User: The target is a GIY-YIG domain-containing protein.

Target sequence: MKPGFIYIVTNKNNTALYIGVTSKLPTRILEHKKKKFKNSFTAKYNLDKLVYWESIQDIGDAIGREKQLKGGSRQKKLDLINSINPDWNDLYESILSVMDL

Starting binder: SREEIEEIFDFFDQLARNLIGAAKEMLEKIEKAGVSDKNAEKYKELKKYRKKLIKLHKKLLKFIKTGDYTEEEAEKLIKKIDKTADKLMAALSQ

This is the structural model for those sequences.
Amino acid sequence: MKPGFIYIVTNKNNTALYIGVTSKLPTRILEHKKKKFKNSFTAKYNLDKLVYWESIQDIGDAIGREKQLKGGSRQKKLDLINSINPDWNDLYESILSVMDL
Amino acid sequence: SREEIEEIFDFFDQLARNLIGAAKEMLEKIEKAGVSDKNAEKYKELKKYRKKLIKLHKKLLKFIKTGDYTEEEAEKLIKKIDKTADKLMAALSQ
């Protein structure tokens, strides 16, 4: 069973939310920050601030969770973010210390 | 390619949902406080571009569910959503 992560990134003003899924969360967020996907719309819209993540035991279940959240309301995403990150801090540095162990 | 289009559709589905919601929140704030000369243009633009984005988003969802579109049709829809999203984000930032 390979773990998966769902995550939410946003822009500086917290107006555009993007949900993704990955097996390698620190690597994926660094790709957003470096705009590795040069011609991508996530790069155009500066979606590089990690505001939420959760670990899910199986990547297949993580994909299902991602689809559920993508189809949901903005308020549902706001509720998730506020439950663990009410100040909307960029969580990137915190995952480096936890996952690099 | 079809895979590239599907990835772009996924991005704009998420973007549209979030901007439609953010605009609704701001519109409700303005309506509670009262539309004034200071916020009238912002209010008008938010209503206009949110309404347009809702219509475009419905078309996007139909393309996603059915797969019934040409690459030309997908490109035209993406351009319209991208342009409308830019305008709505600008209005939100005023």
């Amino acid at each position: 069973m390979k773990p998966g992560f769902i995550y939410i990134v946003t822009n500086k003003n917290n107006t555009a939310l993007y949900i993704g899924v990955t097996s390698k969360l620190p690597t994926r967020i660094l790709e957003h920050k470096k705009k590795k996907f040069k011609n991508s719309f996530t790069a155009k819209y500066n979606l590089d601030k990690l505001v939420y993540w959760e670990s899910i035991q199986d990547i297949g279940d993580a994909i299902g969770r991602e689809k559920q959240l993508k189809g949901g309301s903005r308020q549902k995403k706001l509720d998730l973010i506020n439950s663990i990150n009410p100040d909307w801090n960029d969580l990137y540095e915190s995952i480096l210390s936890v996952m690099d162990l | 390619s079809r895979e590239e289009i599907e990835e772009i559709f996924d991005f704009f589905d998420q973007l549209a949902r979030n901007l439609i919601g953010a605009a609704k929140e701001m519109l409700e704030k303005i309506e509670k406080a009262g539309v004034s000369d200071k916020n009238a243009e912002k209010y008008k633009e938010l209503k206009k571009y949110r309404k347009k984005l809702i219509k475009l988003h419905k078309k996007l969802l139909k393309f996603i569910k059915t797969g019934d579109y040409t690459e030309e049709e997908a490109e035209k829809l993406i351009k319209k959503i991208d342009k409308t999203a830019d305008k709505l984000m600008a209005a939100l930032s005023q």

All structures and binding outcomes discussed here come from computation, not from experiment.

What does F12→G, in the binder's first helix, do?

Expert: It is predicted to impair binding severely. In the parent, binder F12 rests against the target's aromatic residues F41 and Y45, whereas the variant has no reliable bound arrangement. Glycine removes the ring and also makes helices more flexible, and both effects could contribute.

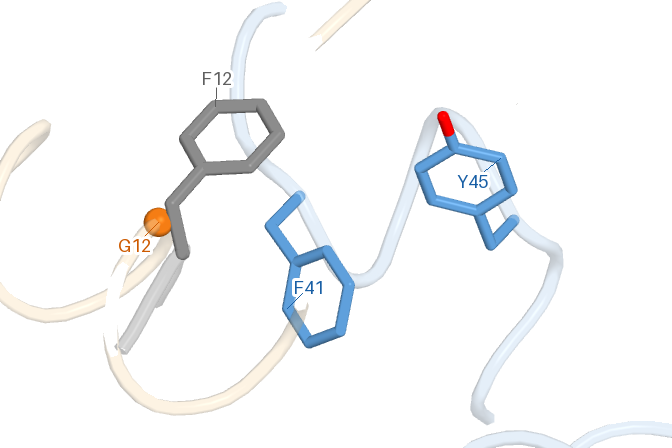
F12→G is shown with target F41 and Y45, with the old side chain in gray, the new residue in orange and the target residues in blue. The close-ups each come from a single predicted structure, whose polar contacts are dashed; the text follows the consensus of the predictions, so the two can differ.

User: How about E25→R, farther along that helix?

Expert: Predicted affinity is much lower. Binder E25 forms a salt bridge with target R74, and after the mutation the binder cannot be placed with confidence. Reversing the charge probably turns that attraction into repulsion.

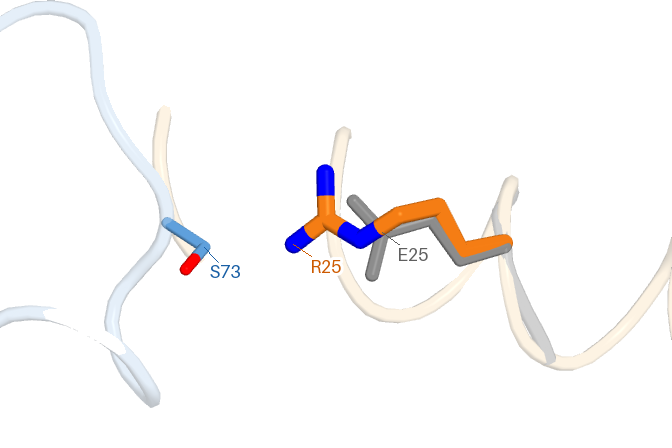
E25→R is shown near target S73, with the parent superimposed on the variant's pose.

User: What happens with A22→E in helix 1?

Expert: The calculation strongly disfavors it. The small binder A22 lies against target R74. Glutamate might seem a natural partner for arginine, but no dependable complex emerges. There may be too little room for the longer side chain, though the contacts do not establish this.

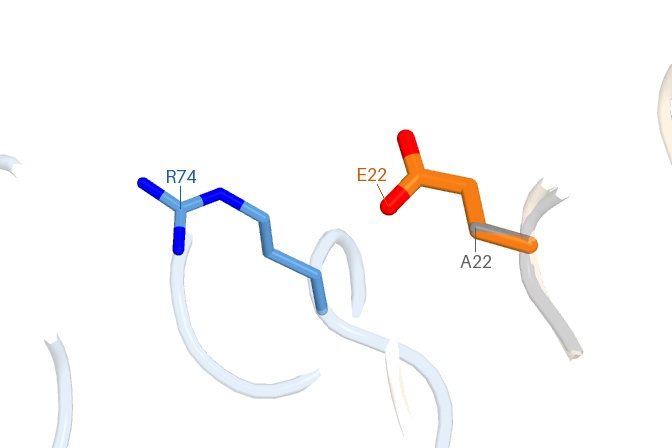
A22→E appears with target R74, with the parent overlaid on the variant's pose.

User: And Q14→E, in the same helix?

Expert: This variant is expected to be a weaker binder. Binder Q14 fits against target Y18, I19 and K70 and hydrogen-bonds to the I19 backbone, while the variant's placement is uncertain. Glutamate has nearly the same shape but lacks the amide's hydrogen-bond donor, and its charge may be costly to shield from water.

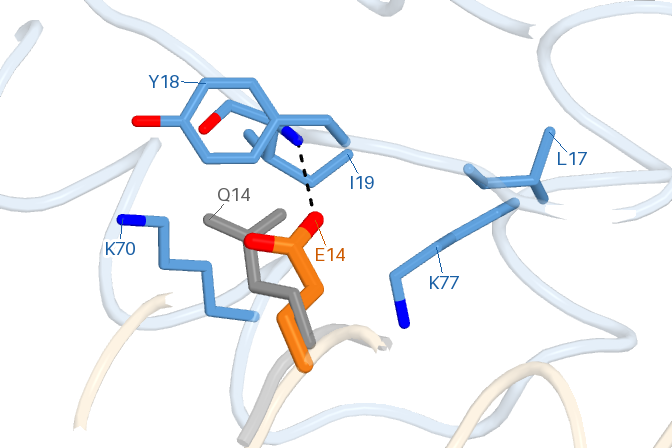
Q14→E is shown among target L17, Y18, I19, K70 and K77.

User: What is the effect of R17→K in helix 1?

Expert: Predicted affinity is essentially unchanged, so the parent stays. Binder R17 only grazes target K70 and G71, while lysine hydrogen-bonds to the K70 backbone. Elsewhere, binder L92 meets target T15 and binder S93 hydrogen-bonds to target N13, but binder A22 loses contact with target R74. Either long, positive side chain seems acceptable here.

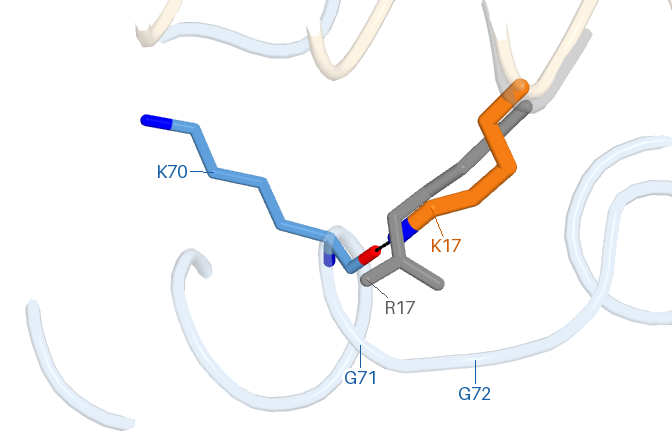
R17→K is shown beside target K70, G71 and G72.

User: How does D10→L, earlier in the helix, fare?

Expert: The predicted effect is strongly negative. Binder D10 makes a salt bridge with target K70, and the leucine variant has no trustworthy docking position. Leucine is branched like aspartate but uncharged, so losing that pairing is a likely cause.

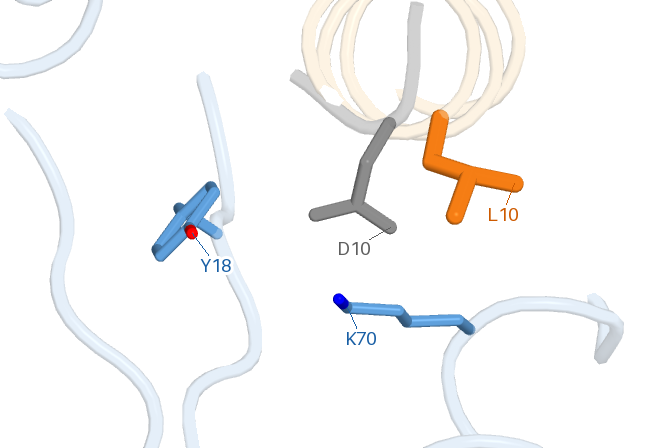
D10→L is shown with target Y18 and K70.

User: What about F12→W?

Expert: It is predicted to impair binding. The parent's F12 contacts target F41 and Y45, but with tryptophan the binding geometry becomes uncertain. Aromatic character alone is apparently not enough, and the larger ring may fit poorly against this pair.

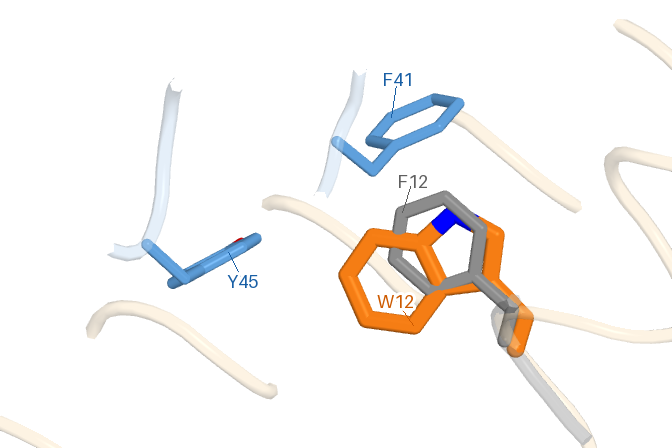
F12→W is shown beside target F41 and Y45.

User: And F12→R?

Expert: A far weaker binder is expected. The phenylalanine that meets target F41 and Y45 is gone, and no convincing complex is modelled. Arginine puts a flexible, charged group on a largely nonpolar patch, and nearby target K44 may repel it.

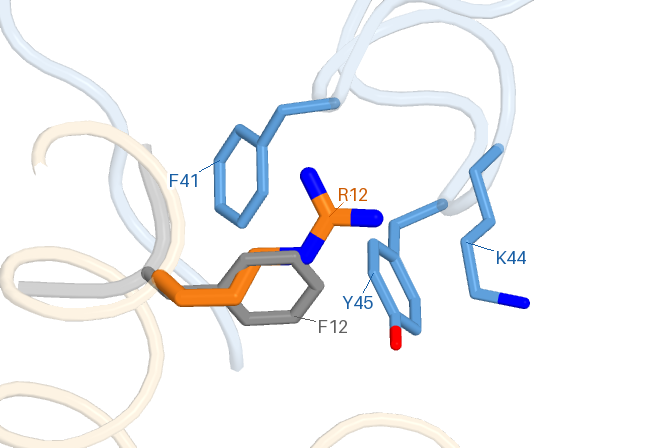
F12→R appears with target F41, K44 and Y45.

User: What does F11→W do at the neighboring position?

Expert: Predicted affinity drops sharply. Binder F11 nestles among target Y18, F41, T42, Y45 and L47, a mostly hydrophobic pocket well suited to a phenyl ring. The variant cannot be positioned reliably, which suggests that tryptophan is too bulky or the wrong shape for this space.

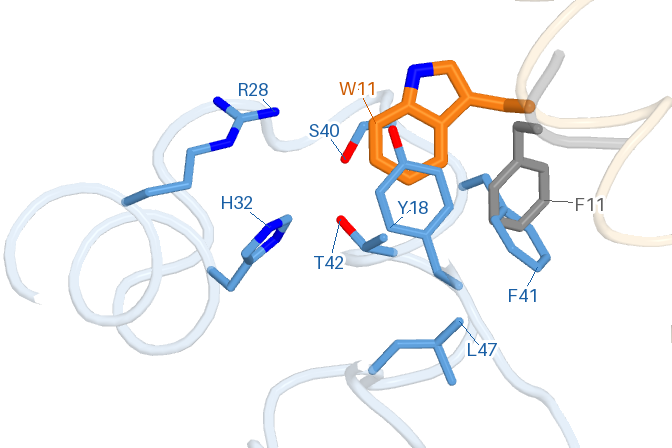
F11→W is shown among target residues including Y18, F41, T42 and L47.

User: How about L19→S in helix 1?

Expert: It is disfavored by the calculation. Binder L19 only brushes target T15, yet the serine variant has no well-defined bound position. So faint a contact does not explain the result. Leucine may help stabilize the binder's own helix.

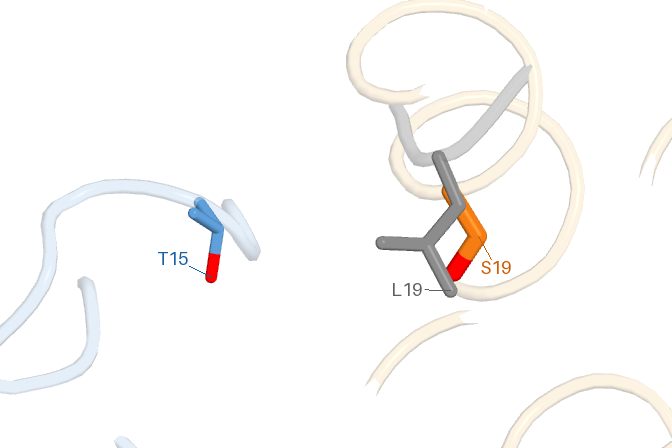
L19→S is shown next to target T15.

User: What happens with D86→M, in helix 3?

Expert: It is predicted to improve binding, and this variant becomes the parent. Binder D86 forms a salt bridge with target K44 and a hydrogen bond with target Y45. Methionine trades these for packing against Y45. Binder A85 also comes to rest on that tyrosine, and binder S93 gains a hydrogen bond to target N13. A flexible nonpolar side chain plausibly suits this aromatic surface better than a carboxylate, which must shed water to bind.

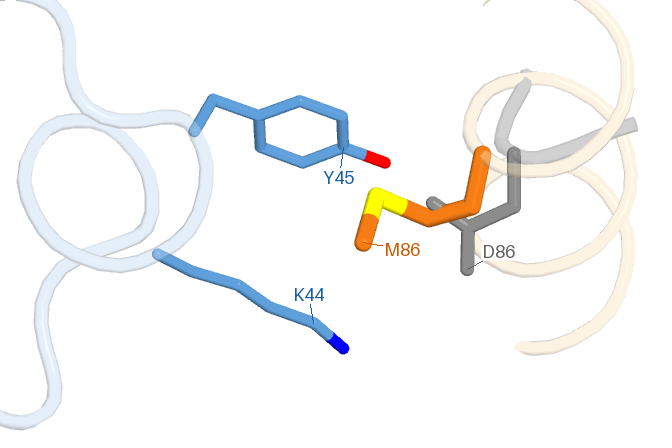
D86→M is shown with target K44 and Y45.

User: On that parent, what does F11→L do?

Expert: The calculation disfavors it heavily. Binder L11 still touches target Y18 and F41, but it no longer reaches T42, Y45 or L47. Packing is also lost between binder D10 and target K70, and between binder A85 and target Y45. Leucine seems to underfill the pocket. Together with the tryptophan result, this points to a close match for phenylalanine's size and shape.

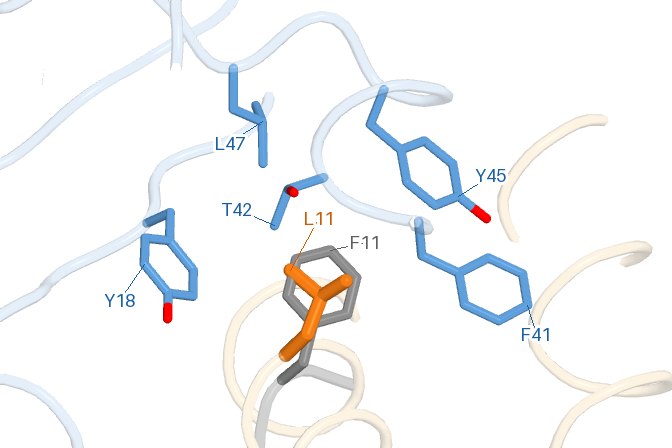
F11→L is shown among target Y18, F41, T42, Y45 and L47.

User: And N18→S, in helix 1?

Expert: Predicted affinity is higher, so this mutation is carried forward with D86→M. Binder N18 touches target L17 and hydrogen-bonds to its backbone. Serine keeps those interactions, lies against target A16, and adds hydrogen bonds to target R74 and the target T15 backbone.

Nearby, binder R17 now contacts target G71 and hydrogen-bonds to its backbone, while binder L19 settles onto target T15. The shorter polar side chain may let the helix sit closer to the target's strand and adjoining loop.

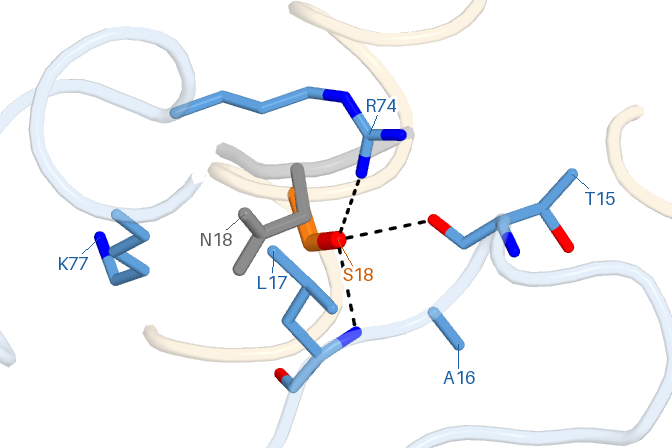
N18→S is shown with target T15, A16, L17, R74 and K77.

User: What is the effect of L15→I, one helical turn earlier?

Expert: The variant is expected to be a stronger binder and becomes the new parent. Both leucine and isoleucine contact target Y45, and the gain appears elsewhere, where binder A22 meets target T15. Branching closer to the backbone might adjust how the helix sits, but the contacts explain the result only in part.

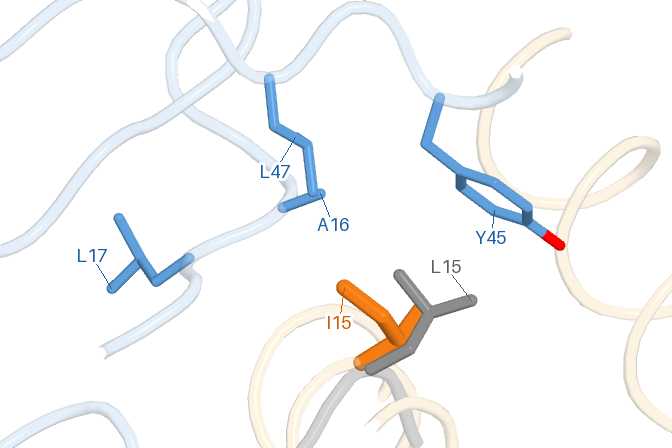
L15→I appears with target A16, L17, Y45 and L47.

User: How does L19→P fare?

Expert: It is predicted to impair binding greatly. In this parent, binder L19 lies against target T15 and A16, whereas proline hardly reaches T15. Binder S18 also loses its hydrogen bond to the target L17 backbone, and binder A22 parts from target T15. Proline lacks the backbone NH needed for helical hydrogen bonding, so it probably distorts this stretch.

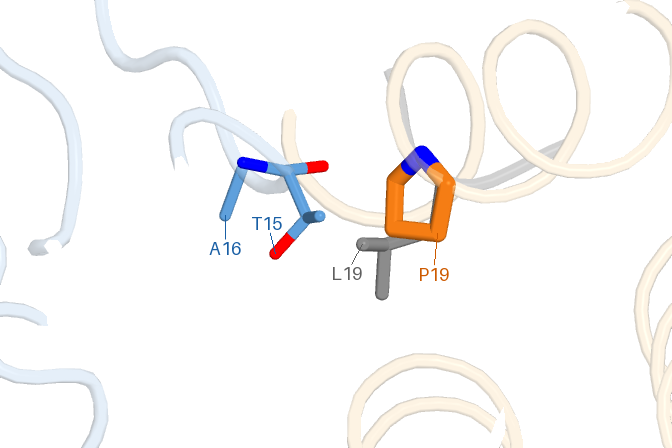
L19→P is shown beside target T15 and A16.

User: What about I15→V?

Expert: The predicted effect is about neutral, and the parent keeps I15. Valine preserves the contact with target Y45, and binder D82 picks up a contact with target F41. Both side chains are nonpolar and branch at the beta carbon, so isoleucine's extra carbon appears to matter little.

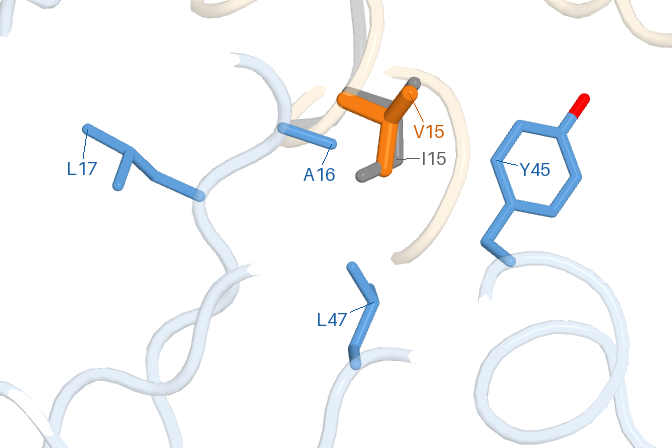
I15→V is shown with target A16, L17, Y45 and L47.

User: What does D10→P do?

Expert: Predicted affinity is lower. Binder D10 rests against target K70 and forms a salt bridge with it, while proline makes only glancing contact. As with leucine here, the missing charge is a likely cause, and proline may also strain the helix.

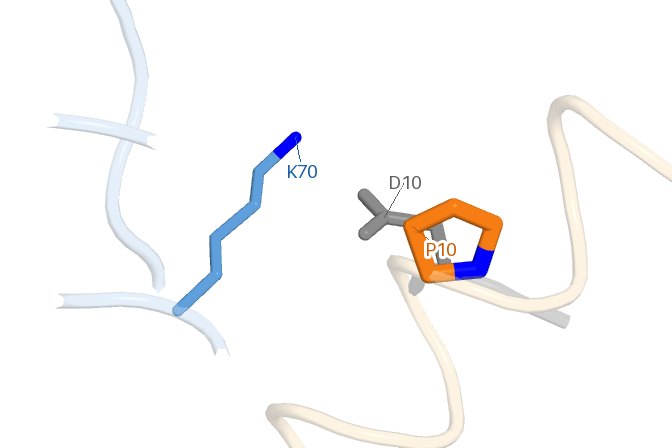
D10→P is shown next to target K70.

User: And F12→A?

Expert: The predicted effect is negative. Alanine retains the contact with target F41 but does not reach Y45. Binder R17 loses its packing and hydrogen bond with target G71, and binder A22 leaves target T15. A new backbone hydrogen bond between binder S18 and target R74, and contact between binder D82 and target F41, apparently do not compensate. Phenylalanine seems to fit the aromatic pair better than any replacement tried.

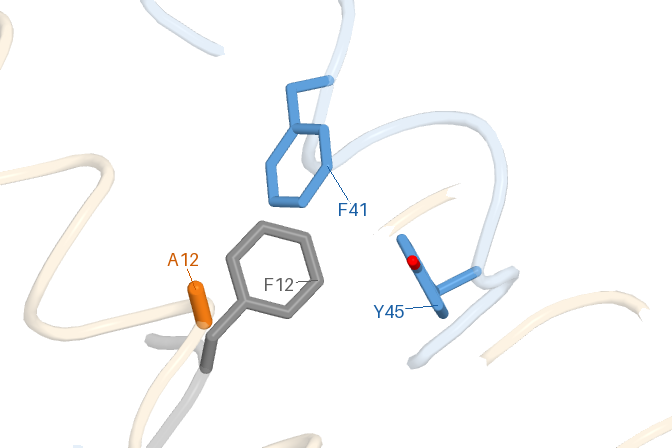
F12→A is shown with target F41 and Y45.

User: Which design comes out best overall?

Expert: The variant carrying L15→I/N18→S/D86→M, which is predicted to bind far better than the starting design.

Its sequence is: SREEIEEIFDFFDQIARSLIGAAKEMLEKIEKAGVSDKNAEKYKELKKYRKKLIKLHKKLLKFIKTGDYTEEEAEKLIKKIDKTAMKLMAALSQ

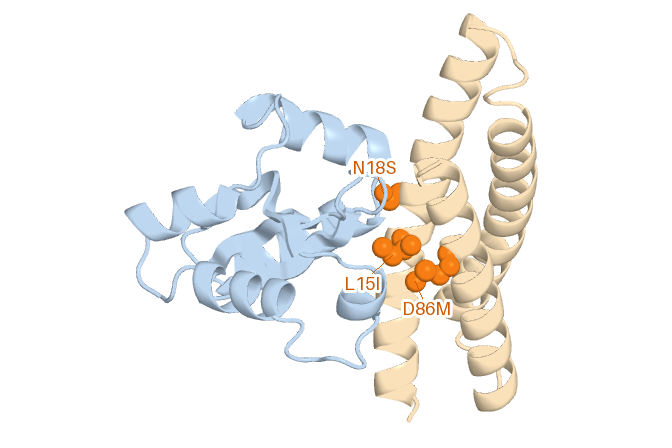
The whole final complex is shown with the target in pale blue, the binder in pale orange and the side chains of L15→I/N18→S/D86→M as orange spheres.

User: What does this target want from a binder?

Expert: The predictions favor closely fitted nonpolar packing around target F41 and Y45. From binder helix 1, F11 fills the pocket those residues form with target Y18, T42 and L47, while binder F12 spans both rings and binder I8 touches target F41. Phenylalanine is preferred at both 11 and 12, and isoleucine or valine suits position 15. From helix 3, binder A85, M86 and M89 cover target Y45, with methionine favored over aspartate at 86.

Along the target's strand and adjoining loop, the calculation favors neutral polar side chains that hydrogen-bond to backbone: glutamine at binder position 14 and serine at 18. Beside them, it prefers leucine at 19 and a small alanine at 22, and it accepts arginine or lysine at 17. Complementary charges flank these contacts, with binder D10, E25 and D82 pairing with target K70, R74 and K44, respectively. Binder I8, D82, A85 and M89 are never varied, so their roles rest on modelled contacts alone.

The predictions argue against shrinking or enlarging the binder's rings at 11 and 12, introducing charge at 12, 14 or 22, giving up the acids at 10 and 25, or placing proline in the binding stretch of helix 1.